The target is a bacterial DUF433 domain-containing protein.

Target sequence: MSPKIQRHFIQKTPGVCGGNARIRDTRIPVWTLVSFRQQGASEEELLRNYPVLTPEDLKIAWSYYEEHAQEIDRVIADDT

Starting nanobody, numbered sequentially along the chain: QVQLVESGGGLVQAGGSLRLSCAVSGRTSLLFAAGWFRQAPGKEREFVAGIILIKGSTYVADSAKGRFTISRDNAKNSVYLQMDSLKPEDTALYYCAAGRDGDFYGDWRESDMQYWGQGTQVTVSS

Backbone model:
């Protein structure tokens, strides 16, 4: 078994997820994870719902939210 | 596992109305989006209308804009398509679909939907 170092990061890509911050190359936006957590979803439930994600991905999403709360809160609150 | 069961299809005159229902059961928590696609004979399945379940935002294909309305009832785990001013070109098999992925902003692709119903036939006569 070859060790594989996986880089966990957030990116924005025009045309993907409306240009919103997303986990790596997935189609899972940070705002979605934050919104589900605010509605009571546990990390265990989120990882079950999104098997492609790791606990490290969630930690990076929460760190992104801490640094970019106004951005993410605005997306969650916007009806557009 | 999520199961989707459509109902409400039928034969209707042009200009008439139908209301389609989609009952959603199984592991329904954390579904991101639900919507309706349709397939006319010999054509590819196309997007009709969708709703982002965690926000309530709705989207309607240009061909149905102003005539179709999508809605949901969380207490009944159901999604509805109200179809008004029906035209013969609306004749198709209508599918309910749901997905957990979060990329439903500009292009509602059937490949982004993980769960599909069996379809309900809508036939609009002249």

Every structure and outcome described here comes from computer prediction, and none has been confirmed by experiment.

The first variant, K55G/Y105T/R109Y, underperforms the starting design in silico by a wide margin. Originally, the binder's Lys55 in CDR2 lies against target Trp31 and Ile76 and hydrogen bonds to the backbone of Val75 and Asp78. In CDR3, Tyr105 rests on target Cys17, Gly18 and Trp31, while Arg109 sits near the similarly charged target Arg27. The variant cannot be placed reliably on the target. Losing the lysine and tyrosine side chains probably outweighs any relief from repulsion, though the effects cannot be separated.

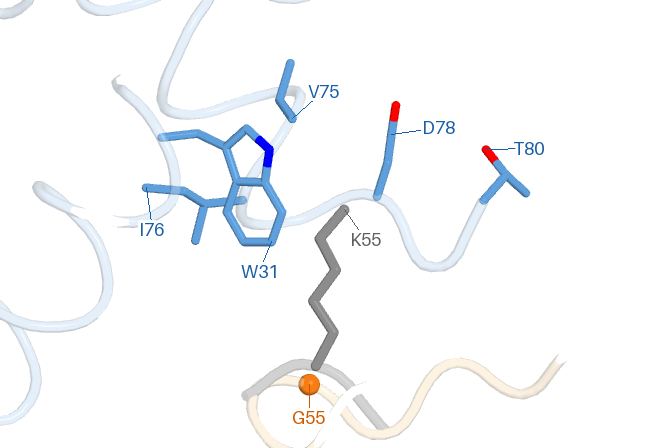
K55G laid onto the starting pose, with the old side chain in gray, the new one in orange and target residues including Trp31, Val75, Ile76 and Asp78 in blue. The close-ups each come from a single predicted structure, whose polar contacts are dashed; the text goes by what most predictions agree on, which may be fewer bonds.

With T28S/R100K/G102P, the modelled interaction gets stronger, and this variant becomes the current lead. In CDR3, Gly102 made a backbone hydrogen bond with target Arg27, whereas proline nestles against target Ile28, Pro29, Thr32 and Tyr50, a largely nonpolar patch that suits its ring. Binder Lys100 keeps the arginine's backbone bond to target Tyr50 but gives up Asn49, and position 28 in CDR1 makes no consistent contact before or after. Elsewhere, binder Ile54 gains a backbone bond to target Ser35, and binder Arg109 no longer sits close to target Arg27.

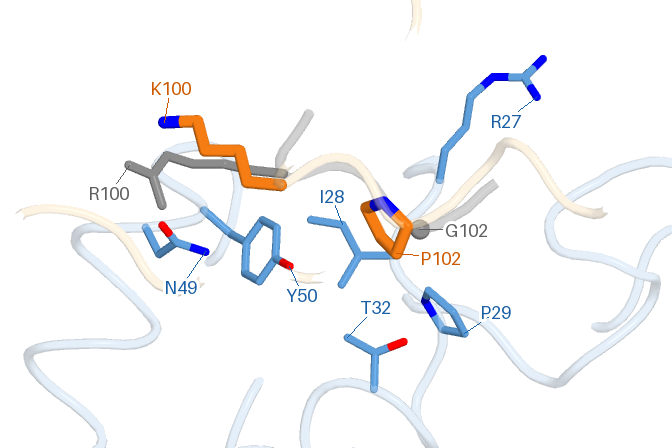
G102P and R100K with target Arg27, Ile28, Pro29, Thr32, Asn49 and Tyr50.

L30Y makes the modelled interaction much weaker than the current lead's. Leu30 in CDR1 fits among target Phe36, Ala41, Glu45, Leu46 and Asn49, and its backbone hydrogen bonds to Asn49. Tyrosine still touches Phe36, Ala41 and Glu45 but loses Leu46 and Asn49, suggesting that the ring is too bulky to settle into this helical surface.

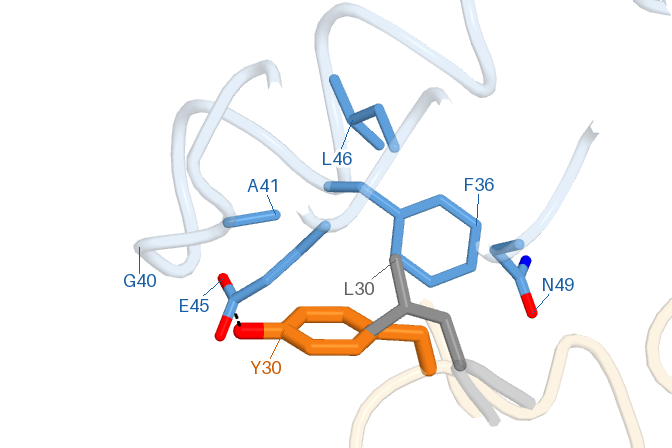
L30Y with target Phe36, Ala41, Glu45, Leu46 and Asn49.

Next comes L30R/I52V/I54N, which underperforms badly in silico. No dependable pose emerges, so only the old contacts offer clues. Arginine brings a charge to Leu30's partly hydrophobic site. In CDR2, polar asparagine replaces an isoleucine that lay against target Trp31, Thr32, Ser35 and Phe36, while binder Ile52 only grazed Trp31. Lost nonpolar packing at 30 or 54 is a plausible cause.

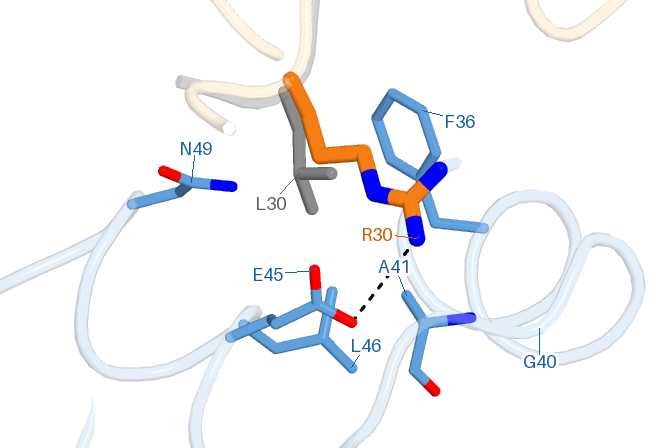
L30R with target Phe36, Ala41, Glu45, Leu46 and Asn49.

The modelled interaction gets far weaker with S29T/L30V/K100L. Valine is hydrophobic but shorter than leucine, and it reaches only target Phe36 and Glu45. Binder Leu100 loses the backbone bond to target Tyr50, and position 29 merely trades a glancing contact with target Asn49 for one with Glu45. Reach at position 30 may matter, but the CDR3 mutation could share the blame.

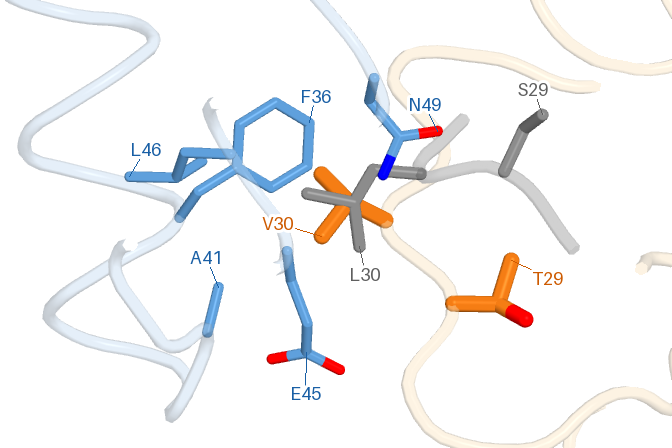
L30V and S29T with target Phe36, Ala41, Glu45, Leu46 and Asn49.

P102G, which restores the original glycine, underperforms the current lead in silico. The contacts with target Ile28, Pro29, Thr32 and Tyr50 vanish, leaving just a brush with target Arg27, and binder Arg109 again comes near that positive charge. Because this reversal isolates position 102, it shows that proline itself contributes, probably by covering the patch and restraining the loop.

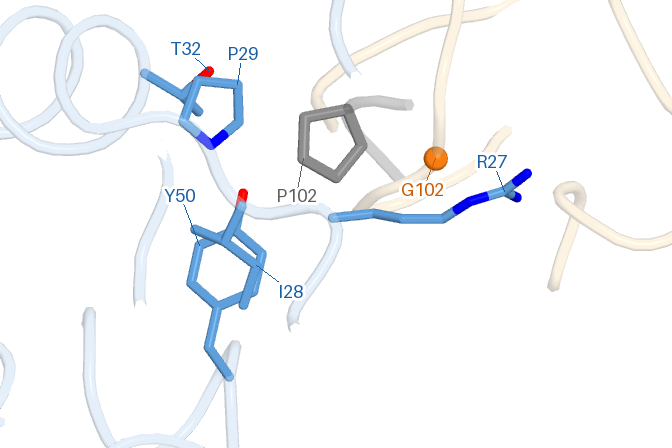
P102G with target Arg27, Ile28, Pro29, Thr32 and Tyr50.

For L30V/I54N/S57T, the result is a much weaker modelled interaction. The variant shortens binder Leu30, makes position 54 polar beside target Trp31 and Phe36, and adds a methyl group to binder Ser57, which touched target Asp79. Its placement is too uncertain to read new contacts from, although poorer cover of the target's aromatic residues is a reasonable guess.

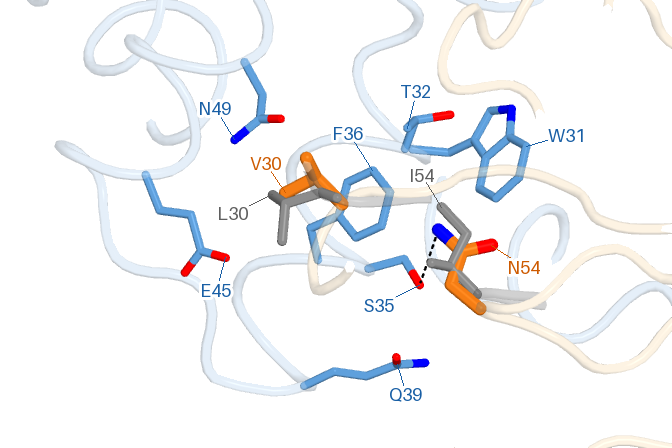
I54N and L30V with target Trp31, Thr32, Ser35, Phe36, Glu45 and Asn49.

I54P outperforms the current lead in silico and is carried forward. Proline gives up isoleucine's packing against target Thr32 and Ser35, but keeps Trp31 and Phe36 along with the backbone hydrogen bonds to Ser35 and Gln39. The backbone of neighbouring binder Leu53 now bonds to target Gln39 as well, and binder Tyr105 gains a bond to the backbone of target Cys17. Proline may hold CDR2 in a useful shape while still offering the aromatic rings a nonpolar surface.

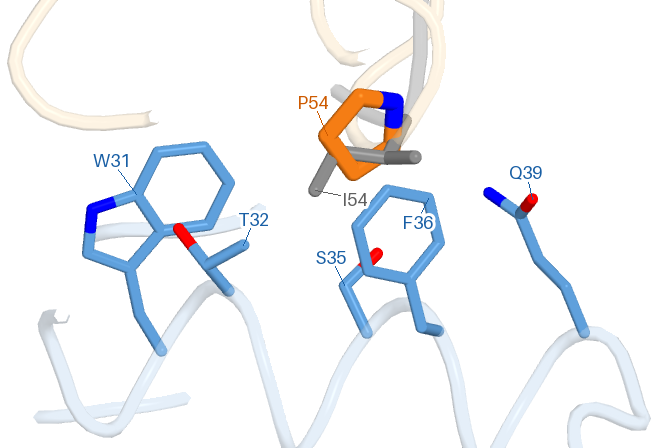
I54P with target Trp31, Thr32, Ser35, Phe36 and Gln39.

On this new background, L30S weakens the modelled interaction sharply. Small, polar serine is unlikely to replace leucine's packing against target Phe36, Ala41 and Leu46, and the prediction finds no clear arrangement for the complex.

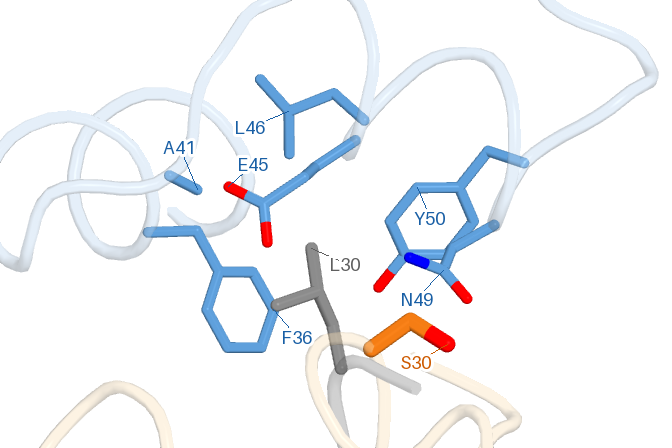
L30S with target Phe36, Ala41, Glu45, Leu46, Asn49 and Tyr50.

S28K/L30A/Y105L heavily underperforms in silico. In the current lead, binder Ser28 hydrogen bonds to target Arg48, so lysine would bring like charges together. Alanine removes most of Leu30's side chain, and leucine at 105 lacks the hydroxyl that tyrosine offers to the backbone of target Cys17 and Gly18. Any of these could hurt, and there is no trustworthy pose to help tell them apart.

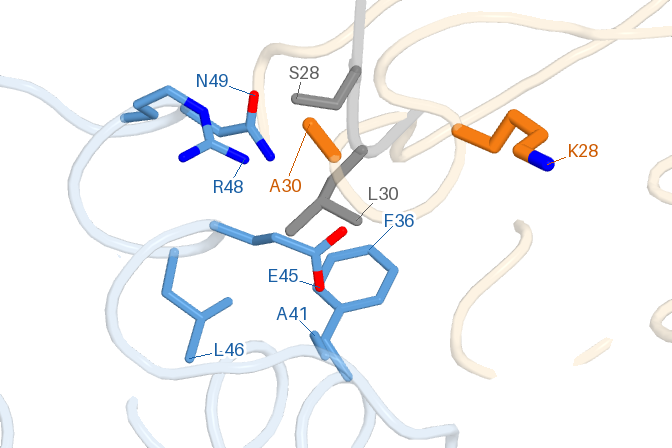
L30A and S28K with target Phe36, Glu45, Leu46, Arg48 and Asn49.

After D101S, the modelled interaction is far weaker. Asp101 in CDR3 has no persistent contact with the target, yet replacing it leaves the binder's position uncertain. The contacts do not explain this, though the aspartate might support the shape of its own loop.

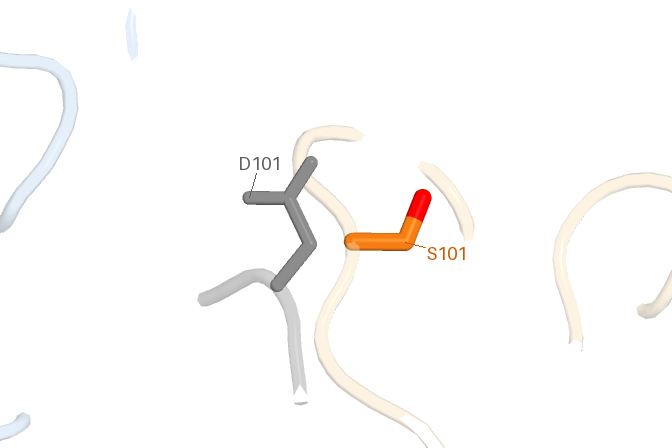
D101S laid onto the current lead's pose, with no target residue near enough to draw.

K55Y underperforms in silico by a large margin. The binder's lysine does two jobs: its carbon chain lies along target Trp31 and Ile76, and its amino group bonds to the backbone of target Val75 and Asp78 near the end of a helix. A stiff, uncharged tyrosine probably cannot reproduce that combination, and the variant has no well-defined pose.

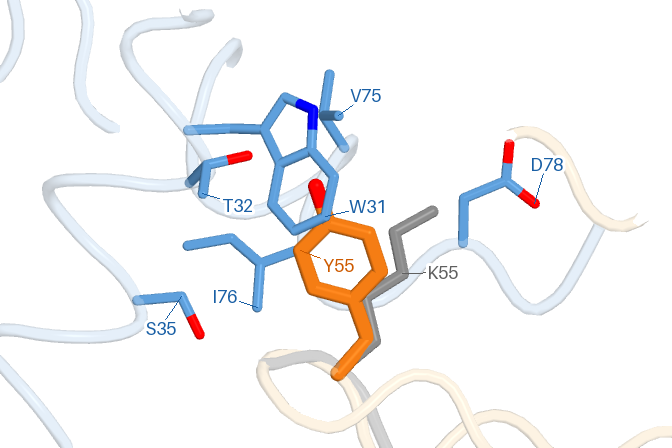
K55Y laid onto the current lead's pose, with target Trp31, Val75, Ile76 and Asp78.

With L31G/L53Y/K100R, the modelled interaction gets much weaker. Binder Leu31 and Lys100 only skimmed target Phe36 and Tyr50 respectively, and binder Leu53 met target Gln39 through its backbone. These modest contacts do not account for so large a drop, and the new ones cannot be determined. The leucines may help organize their loops.

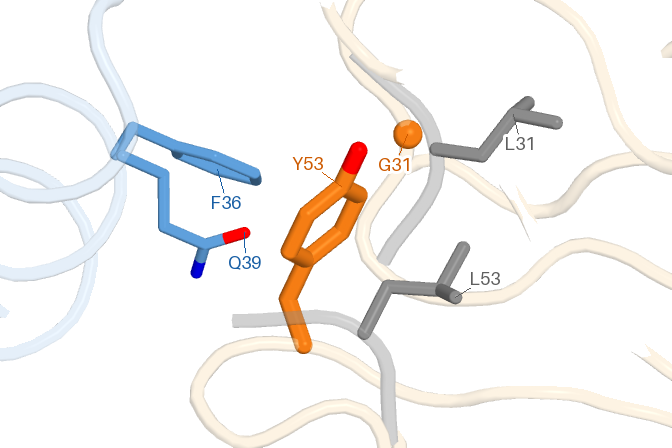
L53Y and L31G with target Phe36 and Gln39.

In silico, P102I greatly underperforms the current lead. Isoleucine touches the same target residues as proline: Ile28, Pro29, Thr32 and Tyr50. The losses come further along CDR3, where Asp103 lets go of target Cys17 and Tyr105 stops resting on target Gly18. Covering the patch is apparently not enough, and proline's constrained backbone may also position the residues that follow.

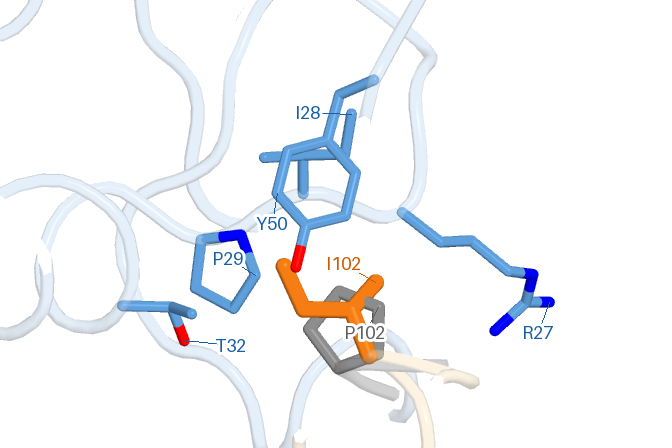
P102I with target Arg27, Ile28, Pro29, Thr32 and Tyr50.

At the same position, P102E leaves the modelled interaction far weaker. Glutamate makes only light contact with target Arg27, Ile28 and Tyr50, and its charge seems ill suited to the surface proline covered. Binder Asp101 picks up target Tyr50, but binder Asp103 loses target Cys17, and the binder's own Arg27 ends up near the positive target Arg48.

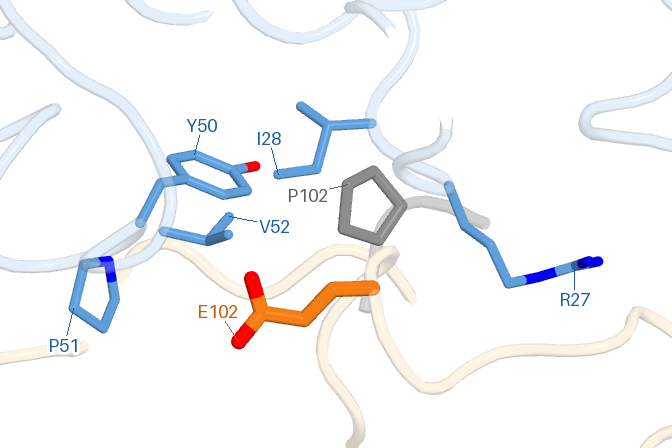
P102E, with the old binder laid onto the new pose, beside target Arg27, Ile28, Tyr50, Pro51 and Val52.

The CDR1 mutation F32L underperforms markedly in silico. The binder's phenylalanine leans on target Trp31 and Thr32, and with leucine no convincing pose is found. Since both are hydrophobic, the broad, flat ring is probably what suits the tryptophan.

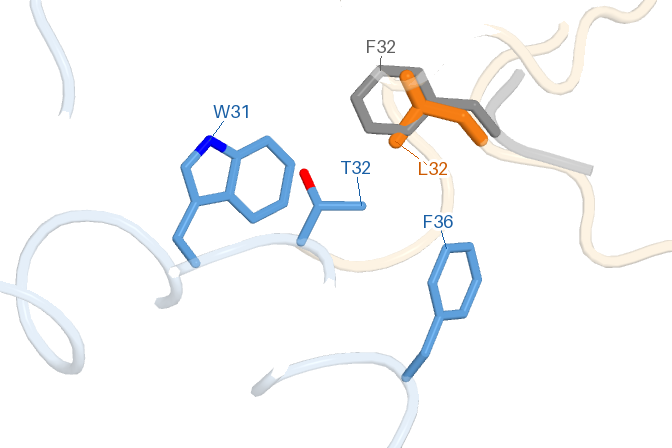
F32L with target Trp31, Thr32 and Phe36.

L30N produces a much weaker modelled interaction, with no reliable placement on the target. Asparagine is close to leucine in shape but carries a polar amide. That suggests the site beside target Phe36 and Leu46 needs nonpolar character as well as a suitable outline.

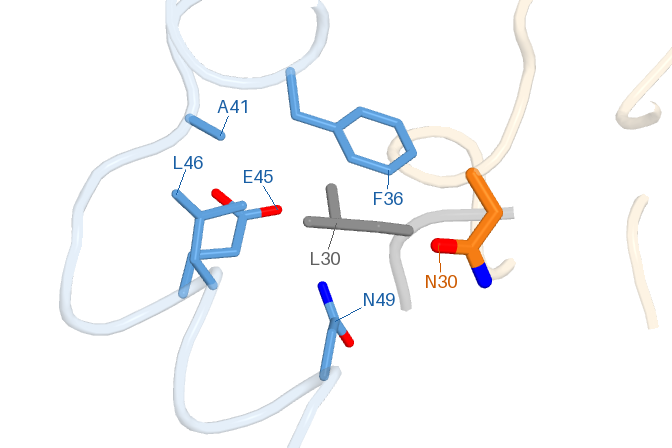
L30N with target Phe36, Ala41, Glu45, Leu46 and Asn49.

With G99T, the modelled interaction gets stronger, and the variant takes over as the current lead. Neither glycine nor threonine at this CDR3 position makes lasting contact with the target, but adjacent Lys100 regains its backbone hydrogen bond to target Tyr50. The benefit looks indirect, perhaps because threonine allows the loop fewer conformations.

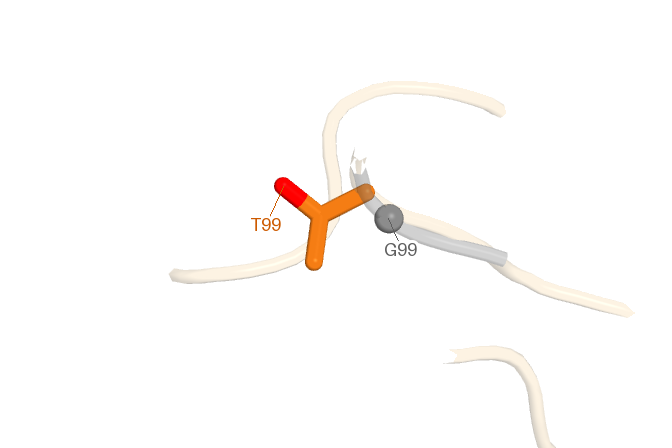
G99T, with no target residue near enough to draw.

L30S, now tried with Thr99 in place, underperforms in silico by a wide margin. This time the contacts can be read: serine still touches target Phe36, keeps the backbone bond to Asn49 and adds a hydrogen bond to Glu45. However, leucine's packing against Glu45 and Asn49 is gone, binder Ser29 loses its own bond to Asn49, and binder Asp103 parts from target Cys17. The new polar contact appears to be poor compensation.

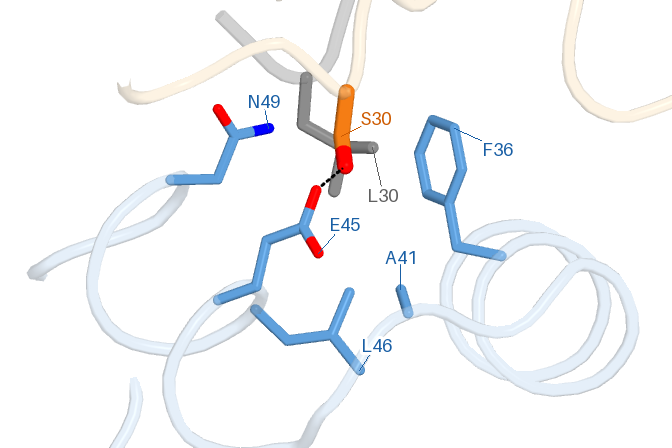
L30S with target Phe36, Ala41, Glu45, Leu46 and Asn49.

The best design overall carries T28S/I54P/G99T/R100K/G102P. It far outperforms the starting nanobody in silico, and its interface is predicted with confidence.

Final sequence: QVQLVESGGGLVQAGGSLRLSCAVSGRSSLLFAAGWFRQAPGKEREFVAGIILPKGSTYVADSAKGRFTISRDNAKNSVYLQMDSLKPEDTALYYCAATKDPDFYGDWRESDMQYWGQGTQVTVSS

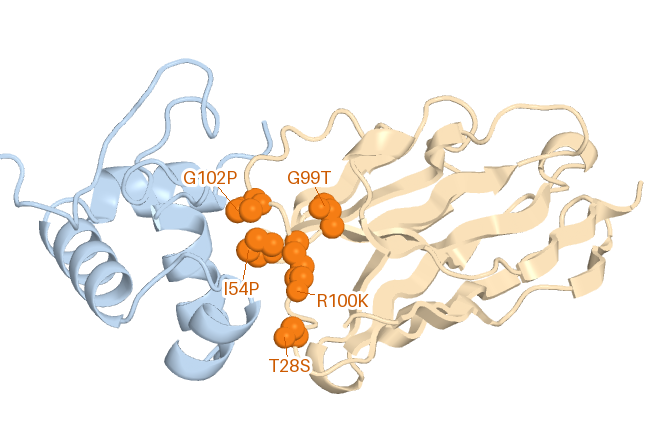
The whole final complex, with the target in pale blue, the binder in pale orange and side chains that differ from the start as orange spheres.

Taken together, the predictions favor a binder that covers the target's Trp31 and Phe36 with closely fitting nonpolar side chains. In CDR1, that means an aromatic ring at 32 and leucine at 30, where every variant with a bulkier, smaller or more polar residue underperforms. In CDR2, they favor proline at 54, with backbone bonds to target Ser35 and Gln39, followed by a long, flexible lysine at 55 that reaches the target backbone at Val75 and Asp78.

In CDR3, the predictions favor proline at 102 against target Ile28, Pro29, Thr32 and Tyr50, supported by threonine at 99 and aspartate at 101 even though neither has a regular partner on the target. Binder Asp103 forms a salt bridge with target Arg27, and binder Tyr105 bonds to the backbone of target Cys17 and Gly18. Both look worth keeping, although no variant tests either alone. The changes to avoid are trading fitted hydrophobic contacts for polar ones, replacing Lys55 with an aromatic ring, and swapping Pro102 for a more flexible residue, even one that touches the same surface.